Side chains at the interface of a minibinder and a DUF736 protein

The binder covers a stretch of beta strands and adjoining loops on a DUF736 domain-containing protein from Asticcacaulis. This surface mixes aromatic and aliphatic side chains with polar and charged ones, and the 91-residue minibinder lays two helices across it. All structures and outcomes here are computed rather than measured, so real binding may differ.

Target sequence: MSIIGTFVKSDSGYTGNVKTVNLNFKVRLSPIENPSKDGPQFRAYSGPAEIGAGWARTAENSREYISLKLDDPSFVAPIYASLFASDDGETYNLLWTRPQAK

Starting binder: GSSSEEEFMKLLYEFFEKAQEVMQRYYERTGGEGAEEAFEIFNKYLMKFFNKVDDDPDFDLDDLIDEFRDALDEEARRLRRRRRRRRKRSS

Here is the predicted structure of the unmutated complex.
């Protein structure tokens, strides 16, 4: 299991970080106004750079998570990850879901 | 806290651990191709996990992971056929 970041929720979206062996950067998830039916609900930024998108998922039992795809020319490959609320109700853990080839 | 929420979180993290092993094998077999398709299939099965874990008395995490593995195995075979067709056209 690979937690690669910790986020907090605010009125303006989510803010947190990604920290891996070669990466250490801040991320802001900003809500998209009037998102399209199948499109993302969040844009992901690191400073002024748009580096990806987030899709809000809601289960039938009302549990929620956000699927993230992050990409930048400096990345070896896109980062696919999922954002979940932790037990404390205040923080969110970003779990990496794409294993790297050996 | 709540023991049912604690159990849910344990099952969720176990799902992630097992699913990462399945996705690792997929990427090794495909040479790293098909990452977006694998992520879409992963999200489908993560949604199944959320929908079943609280509501299905017969829920079995290993059965769900087996279904996920089968879906990724099928996708890997589909990509192999696409790669063979592309090589024929380009050669």
């Amino acid at each position: 299991m690979s937690i690669i970041g910790t986020f907090v929720k605010s009125d303006s979206g989510y803010t947190g970080n990604v920290k891996t062996v070669n990466l250490n950067f801040k991320v802001r998830l900003s809500p998209i106004e009037n998102p399209s039916k199948d499109g993302p609900q969040f844009r992901a930024y690191s400073g002024p750079a748009e580096i990806g998108a987030g899709w809000a998922r809601t289960a039938e039992n009302s549990r929620e998570y956000i699927s993230l795809k992050l990409d930048d020319p400096s990345f070896v490959a896109p980062i696919y990850a999922s954002l979940f609320a932790s037990d404390d109700g205040e923080t969110y853990n970003l779990l990496w879901t794409r294993p790297q080839a050996k | 806290g709540s023991s049912s929420e604690e159990e849910f979180m344990k099952l969720l993290y176990e799902f992630f651990e097992k699913a990462q092993e399945v996705m690792q094998r997929y990427y090794e077999r495909t040479g790293g191709e098909g990452a977006e398709e694998a992520f879409e299939i992963f999200n489908k099965y993560l949604m199944k996990f959320f929908n079943k874990v609280d509501d299905d008395p017969d829920f079995d995490l290993d059965d769900l992971i087996d279904e996920f593995r089968d879906a990724l195995d099928e996708e890997a075979r589909r990509l192999r056929r696409r790669r063979r067709r592309r090589r024929k056209r380009s050669s």

Each trial edits the parent, meaning the best binder design so far.

Binder L46, in helix 2, rests against target Y65 and F84. Is predicted binding tighter, looser or the same with L46I?

Result: Tighter, and L46I joins the parent. Isoleucine touches the same two rings, while binder M9 picks up target D87. Branching nearer the backbone may improve the fit, though the contacts leave the cause unclear.

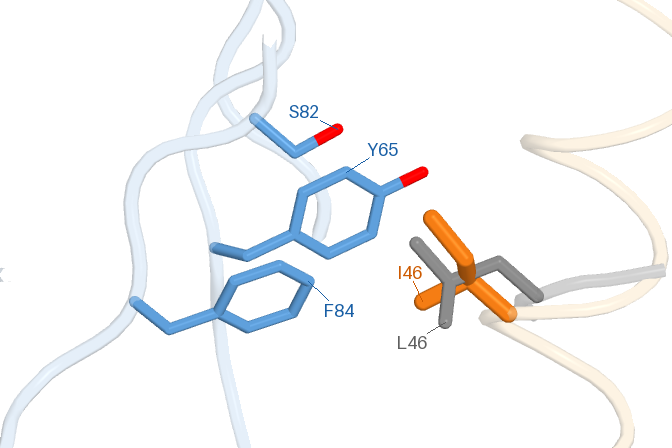
L46I, with the old side chain in gray, the new one in orange, and target Y65, S82 and F84 in blue. Dashes in these pictures mark polar contacts in a single prediction; the text goes by what most predictions agree on, which may be fewer bonds.

Binder L12, in helix 1, lies against target F84. Does L12A hurt or help modelled binding?

Result: It hurts, so L12 stays. Alanine makes no lasting contact, and binder F16 loses target S82. A methyl group is probably too short to cover the target's ring.

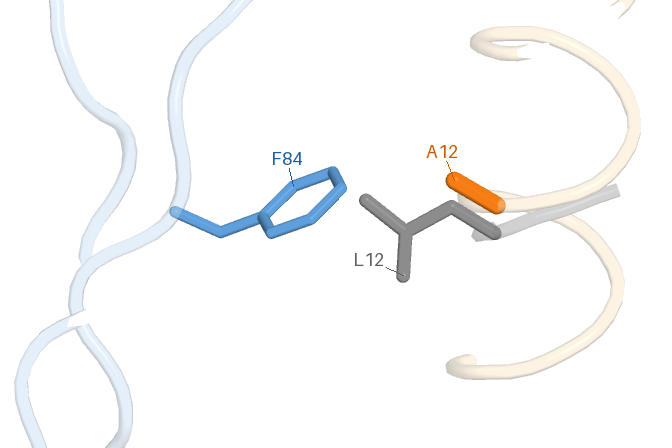
L12A beside target F84.

Binder N51, in helix 2, touches target E60 and hydrogen-bonds to its backbone. Does N51Q compromise predicted binding relative to the parent?

Result: No, it roughly matches it, and N51 is kept. The longer glutamine only grazes target E60 and N61. Either the hydrogen bond matters little, or added packing elsewhere on target R57 and R63 compensates.

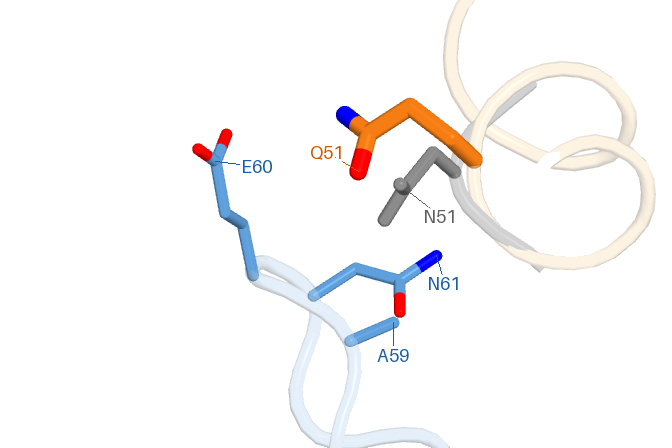
N51Q near target A59, E60 and N61.

Binder G1 begins the chain and has no stable contact with the target. In what direction, if any, would G1S move computed binding?

Result: It stays about level, and the parent stands. Serine finds no steady partner either, as might be expected at a flexible chain end.

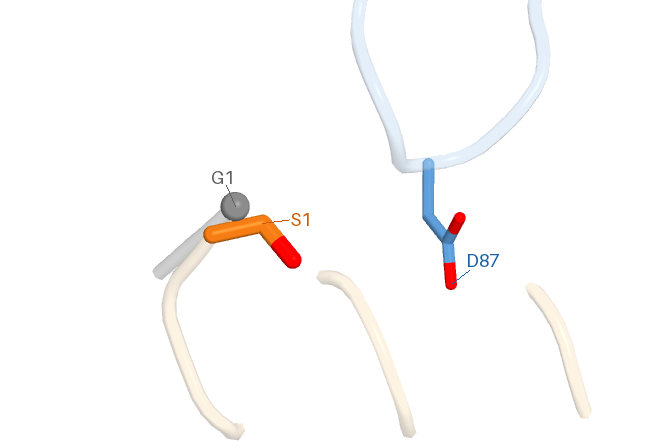
G1S with target D87.

Binder Q24, in helix 1, touches target P99 in the starting design but has no consistent contact in this parent. Is Q24E good or bad for predicted binding?

Result: Neither, so the edit is dropped. Glutamate leans on target P99, but a proline offers its charge no partner, which may be why little changes.

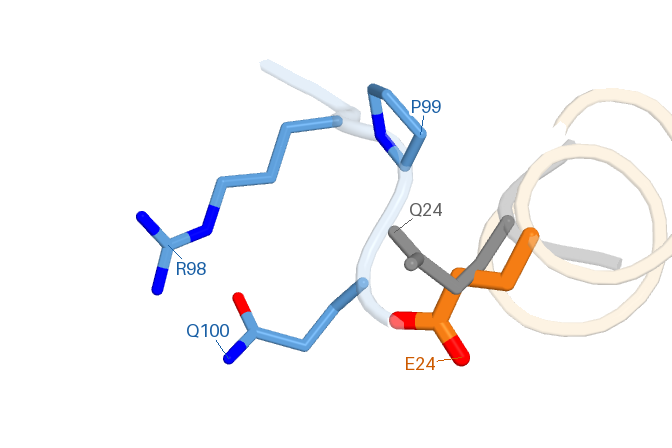
Q24E alongside target R98, P99 and Q100.

Binder F50, in helix 2, sits among target A59, R63, E64, Y65 and F84, and its backbone hydrogen-bonds to target N61. How does F50W look for modelled binding?

Result: Very poor, and F50 stays. The binder can no longer be placed reliably on the target. Tryptophan's double ring is probably too large for the site.

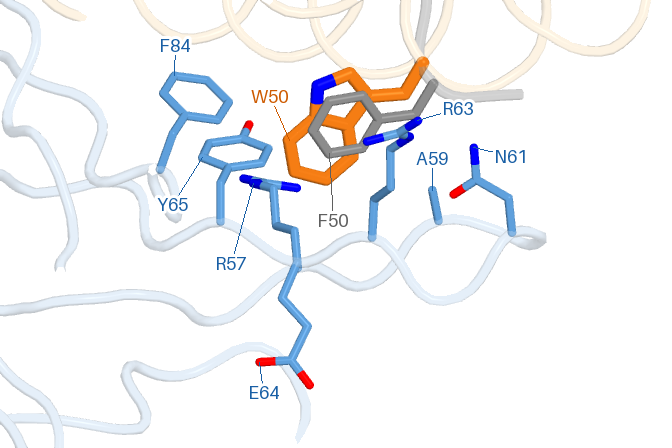
F50W among target A59, N61, R63, Y65 and F84.

Binder F8, in helix 1, packs against target R63. What is the verdict on F8E: tighter, looser or the same predicted binding?

Result: Much looser, so F8 is retained. Glutamate forms a salt bridge with target R63 and a hydrogen bond with N61, but packing on target E64, S82 and S86 is lost elsewhere. The polar links apparently cannot replace a ring lying against arginine.

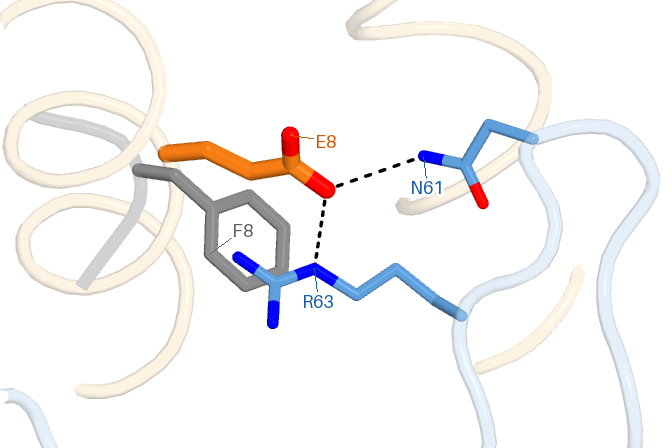
F8E next to target N61 and R63.

Binder F50 still contacts target A59, R63, E64, Y65 and F84. Is F50L expected to hurt or help binding?

Result: It helps, and the parent becomes L46I/F50L. Leucine keeps these partners except E64, along with the backbone bond to target N61. Binder N43 and M47 gain contacts with target Y65, though binder I46 loses target F84. The smaller side chain may let helix 2 settle more comfortably.

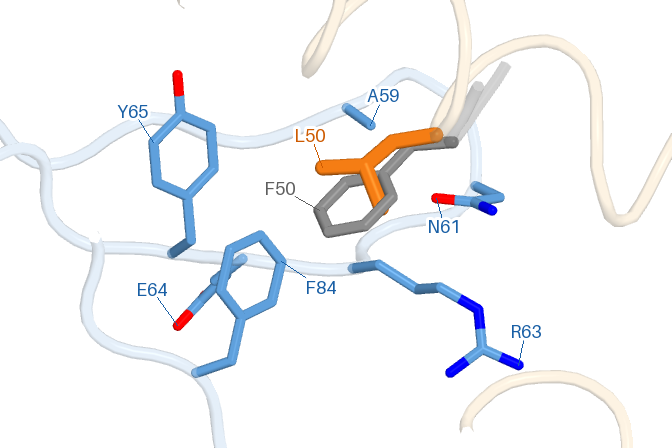
F50L among target A59, R63, E64, Y65 and F84.

Binder L50 now nestles between target A59, R63, Y65 and F84. Does L50Y compromise computed binding?

Result: Yes, severely, and L50 stays. Tyrosine reaches the same residues, but binder N43 loses its backbone hydrogen bond to target Y65, and binder E36 leaves target Y80. A bulky ring tipped with a hydroxyl probably fits this tight space poorly.

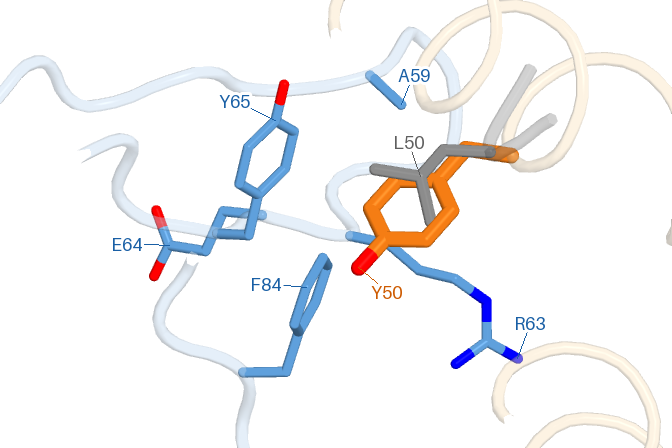
L50Y with target A59, R63, Y65 and F84.

Binder F16, in helix 1, spans target M1, S82, F84, L95 and T97. Which way, if any, would F16I move predicted binding?

Result: Downward, so F16 remains. Isoleucine merely brushes target L95. It is hydrophobic too, but seems to lack the reach and flat face needed to cover this patch.

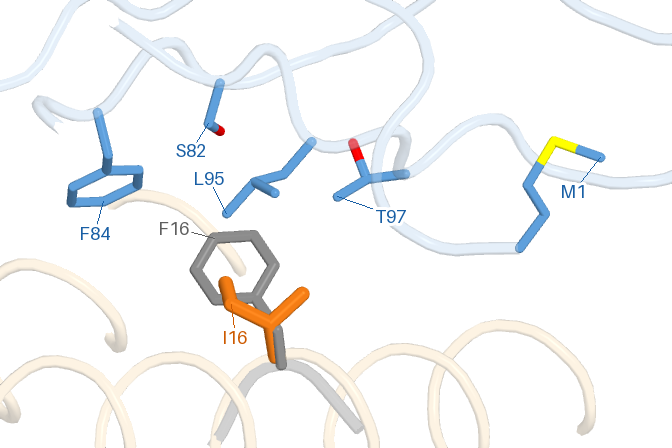
F16I amid target M1, S82, F84, L95 and T97.

Binder E5, in helix 1, forms a salt bridge with target R63. Is E5D good or bad for modelled binding?

Result: Neither good nor bad, and E5 is kept. The shorter aspartate loses the bridge. That pairing may be dispensable because binder D54 also offers the arginine a negative charge.

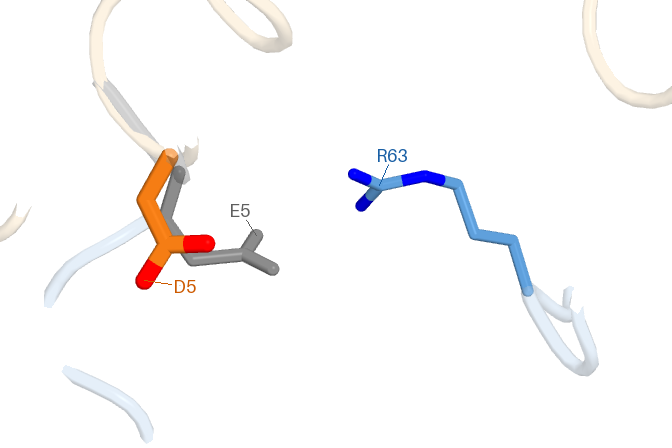
E5D beside target R63.

Binder Y13, in helix 1, lies on target M1 and L95 and hydrogen-bonds to N93. How does Y13F look for predicted binding?

Result: Unremarkable, with little change, so Y13 stays. Phenylalanine gives up the hydrogen bond, keeps target M1 and L95, and adds I3. The ring seems to matter more than the hydroxyl.

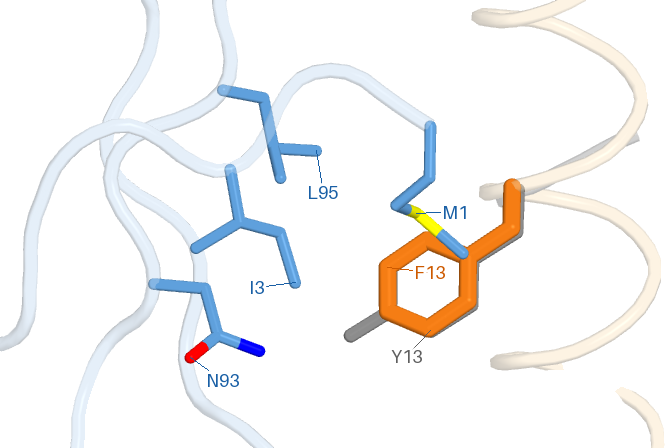
Y13F near target M1, I3, N93 and L95.

Binder F39, in helix 2, presses against target Y80 and A81. Is computed binding tighter, looser or the same with F39N?

Result: Far looser, and the edit is discarded. No dependable bound arrangement emerges. A small polar amide probably cannot replace the ring as a hydrophobic anchor on this strand.

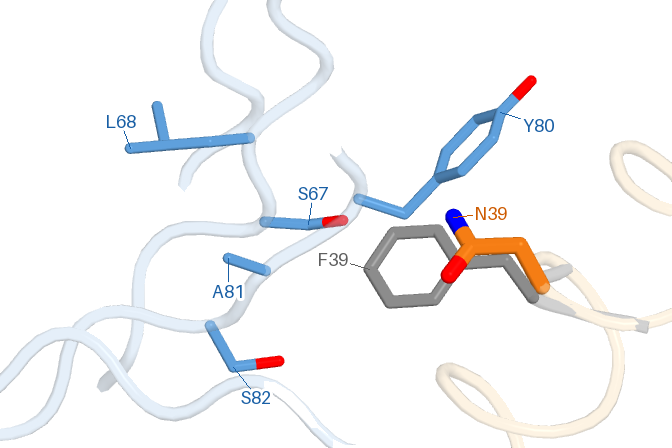
F39N overlaid on the parent's pose, with target S67, L68, Y80, A81 and S82.

In the current parent, binder Q24 touches target P99. Does Q24N hurt or help predicted binding?

Result: Neither, and Q24 remains. The shorter amide meets target Q100 instead, apparently an even trade along the target's terminal loop.

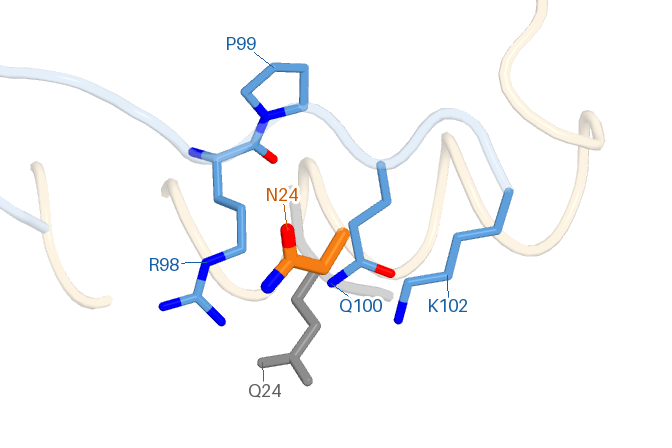
Q24N alongside target R98, P99, Q100 and K102.

Binder D54, in the loop after helix 2, has a hydrogen bond to target N61 and a salt bridge to R63. Does D54Q compromise modelled binding?

Result: Yes, greatly, so D54 stays. Glutamine loses both links and only skims target R63. The binder shifts, shedding contacts with target M1, Y80 and P99, which suggests that the short, charged aspartate helps position the whole interface.

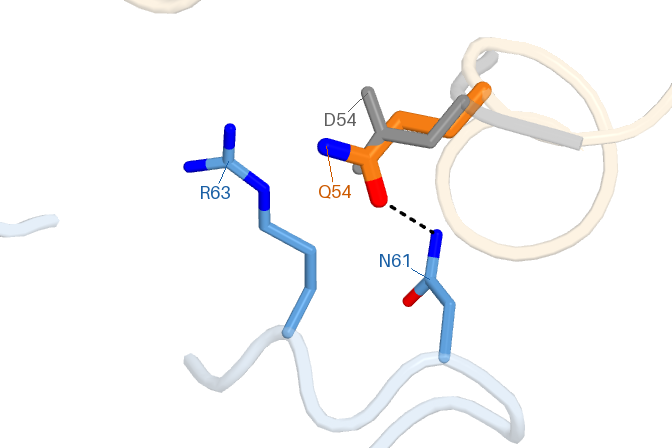
D54Q next to target N61 and R63.

Binder Q20, in helix 1, hydrogen-bonds to the backbone of target M1. In what direction, if any, would Q20E move predicted binding?

Result: Upward, and Q20E joins the parent. Glutamate keeps that bond, adds one to the backbone of target R98, and packs against T97 and R98. Binder Q24 moves from target P99 to Q100 and A101. A carboxylate accepts backbone hydrogen bonds well, and the nearby arginine may favor its charge.

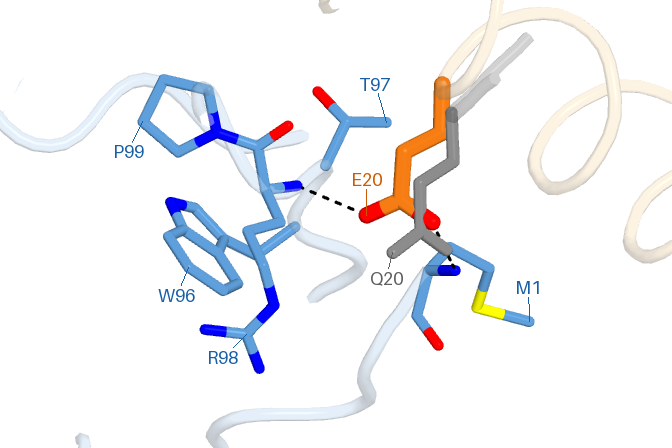
Q20E with target M1, W96, T97, R98 and P99.

Binder N43, in helix 2, hydrogen-bonds to target Y65 and S67. Is N43D good or bad for computed binding?

Result: Neither, so N43 is kept. Aspartate preserves those bonds and adds a salt bridge to target R57, while binder M47 loses its contact with that arginine. This loss, or the cost of stripping water from a charge, may cancel the gain.

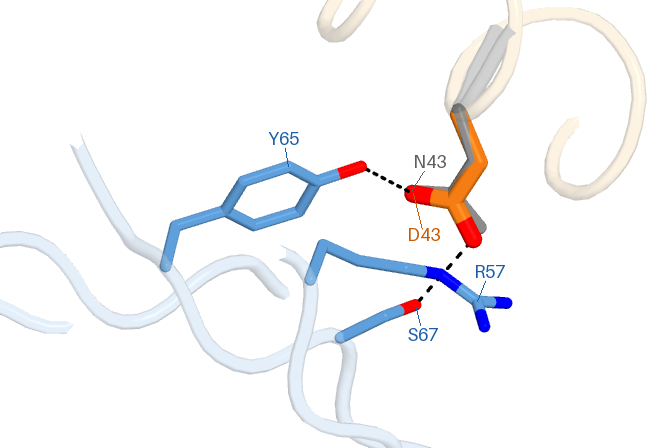
N43D near target R57, Y65 and S67.

Binder A35, in helix 2, makes glancing contact with target Y80. How does A35L look for predicted binding?

Result: Poor, and A35 stays. Leucine hardly reaches target P99, and binder E20 loses its hydrogen bond and packing with target R98. The added bulk may displace the target's terminal loop.

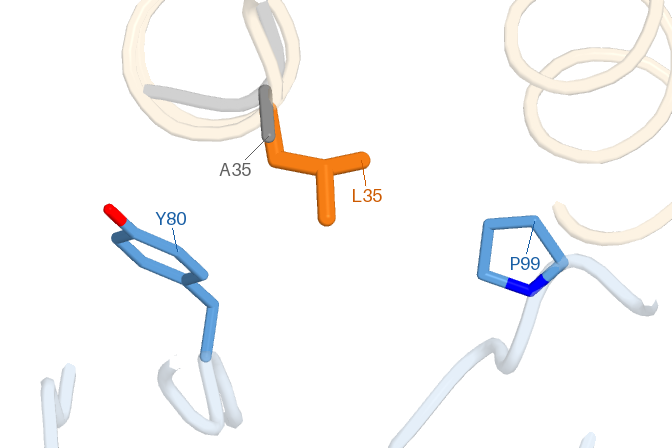
A35L with target Y80 and P99.

The best design overall is Q20E/L46I/F50L. It is predicted to bind far better than the starting binder, with a confidently modelled interface.

Final binder: GSSSEEEFMKLLYEFFEKAEEVMQRYYERTGGEGAEEAFEIFNKYIMKFLNKVDDDPDFDLDDLIDEFRDALDEEARRLRRRRRRRRKRSS

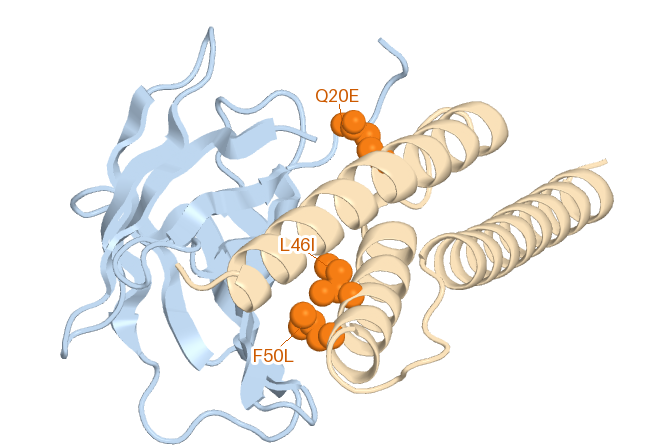
The whole final complex, with the target in pale blue, the binder in pale orange and the Q20E/L46I/F50L side chains as orange spheres.

The predictions favor a binder that covers the target's strands with well-sized hydrophobic side chains: F39 on target Y80 and A81, F16 across target F84 and L95, L12 on target F84, and I46 on target Y65. At binder position 50, leucine does better than any aromatic residue tried. Around this core, they favor F8 against target R63, D54 linking target N61 and R63, and E20 reaching the backbone of target M1 and R98.

They disfavor large rings at binder position 50, extra bulk at 35, shortening L12, removing the rings at 8, 16 or 39, and exchanging D54 for a longer, neutral amide. Binder positions 1, 5, 13, 24, 43 and 51 tolerate the conservative edits tried. A new salt bridge alone does not ensure better predicted binding, especially where it replaces close packing.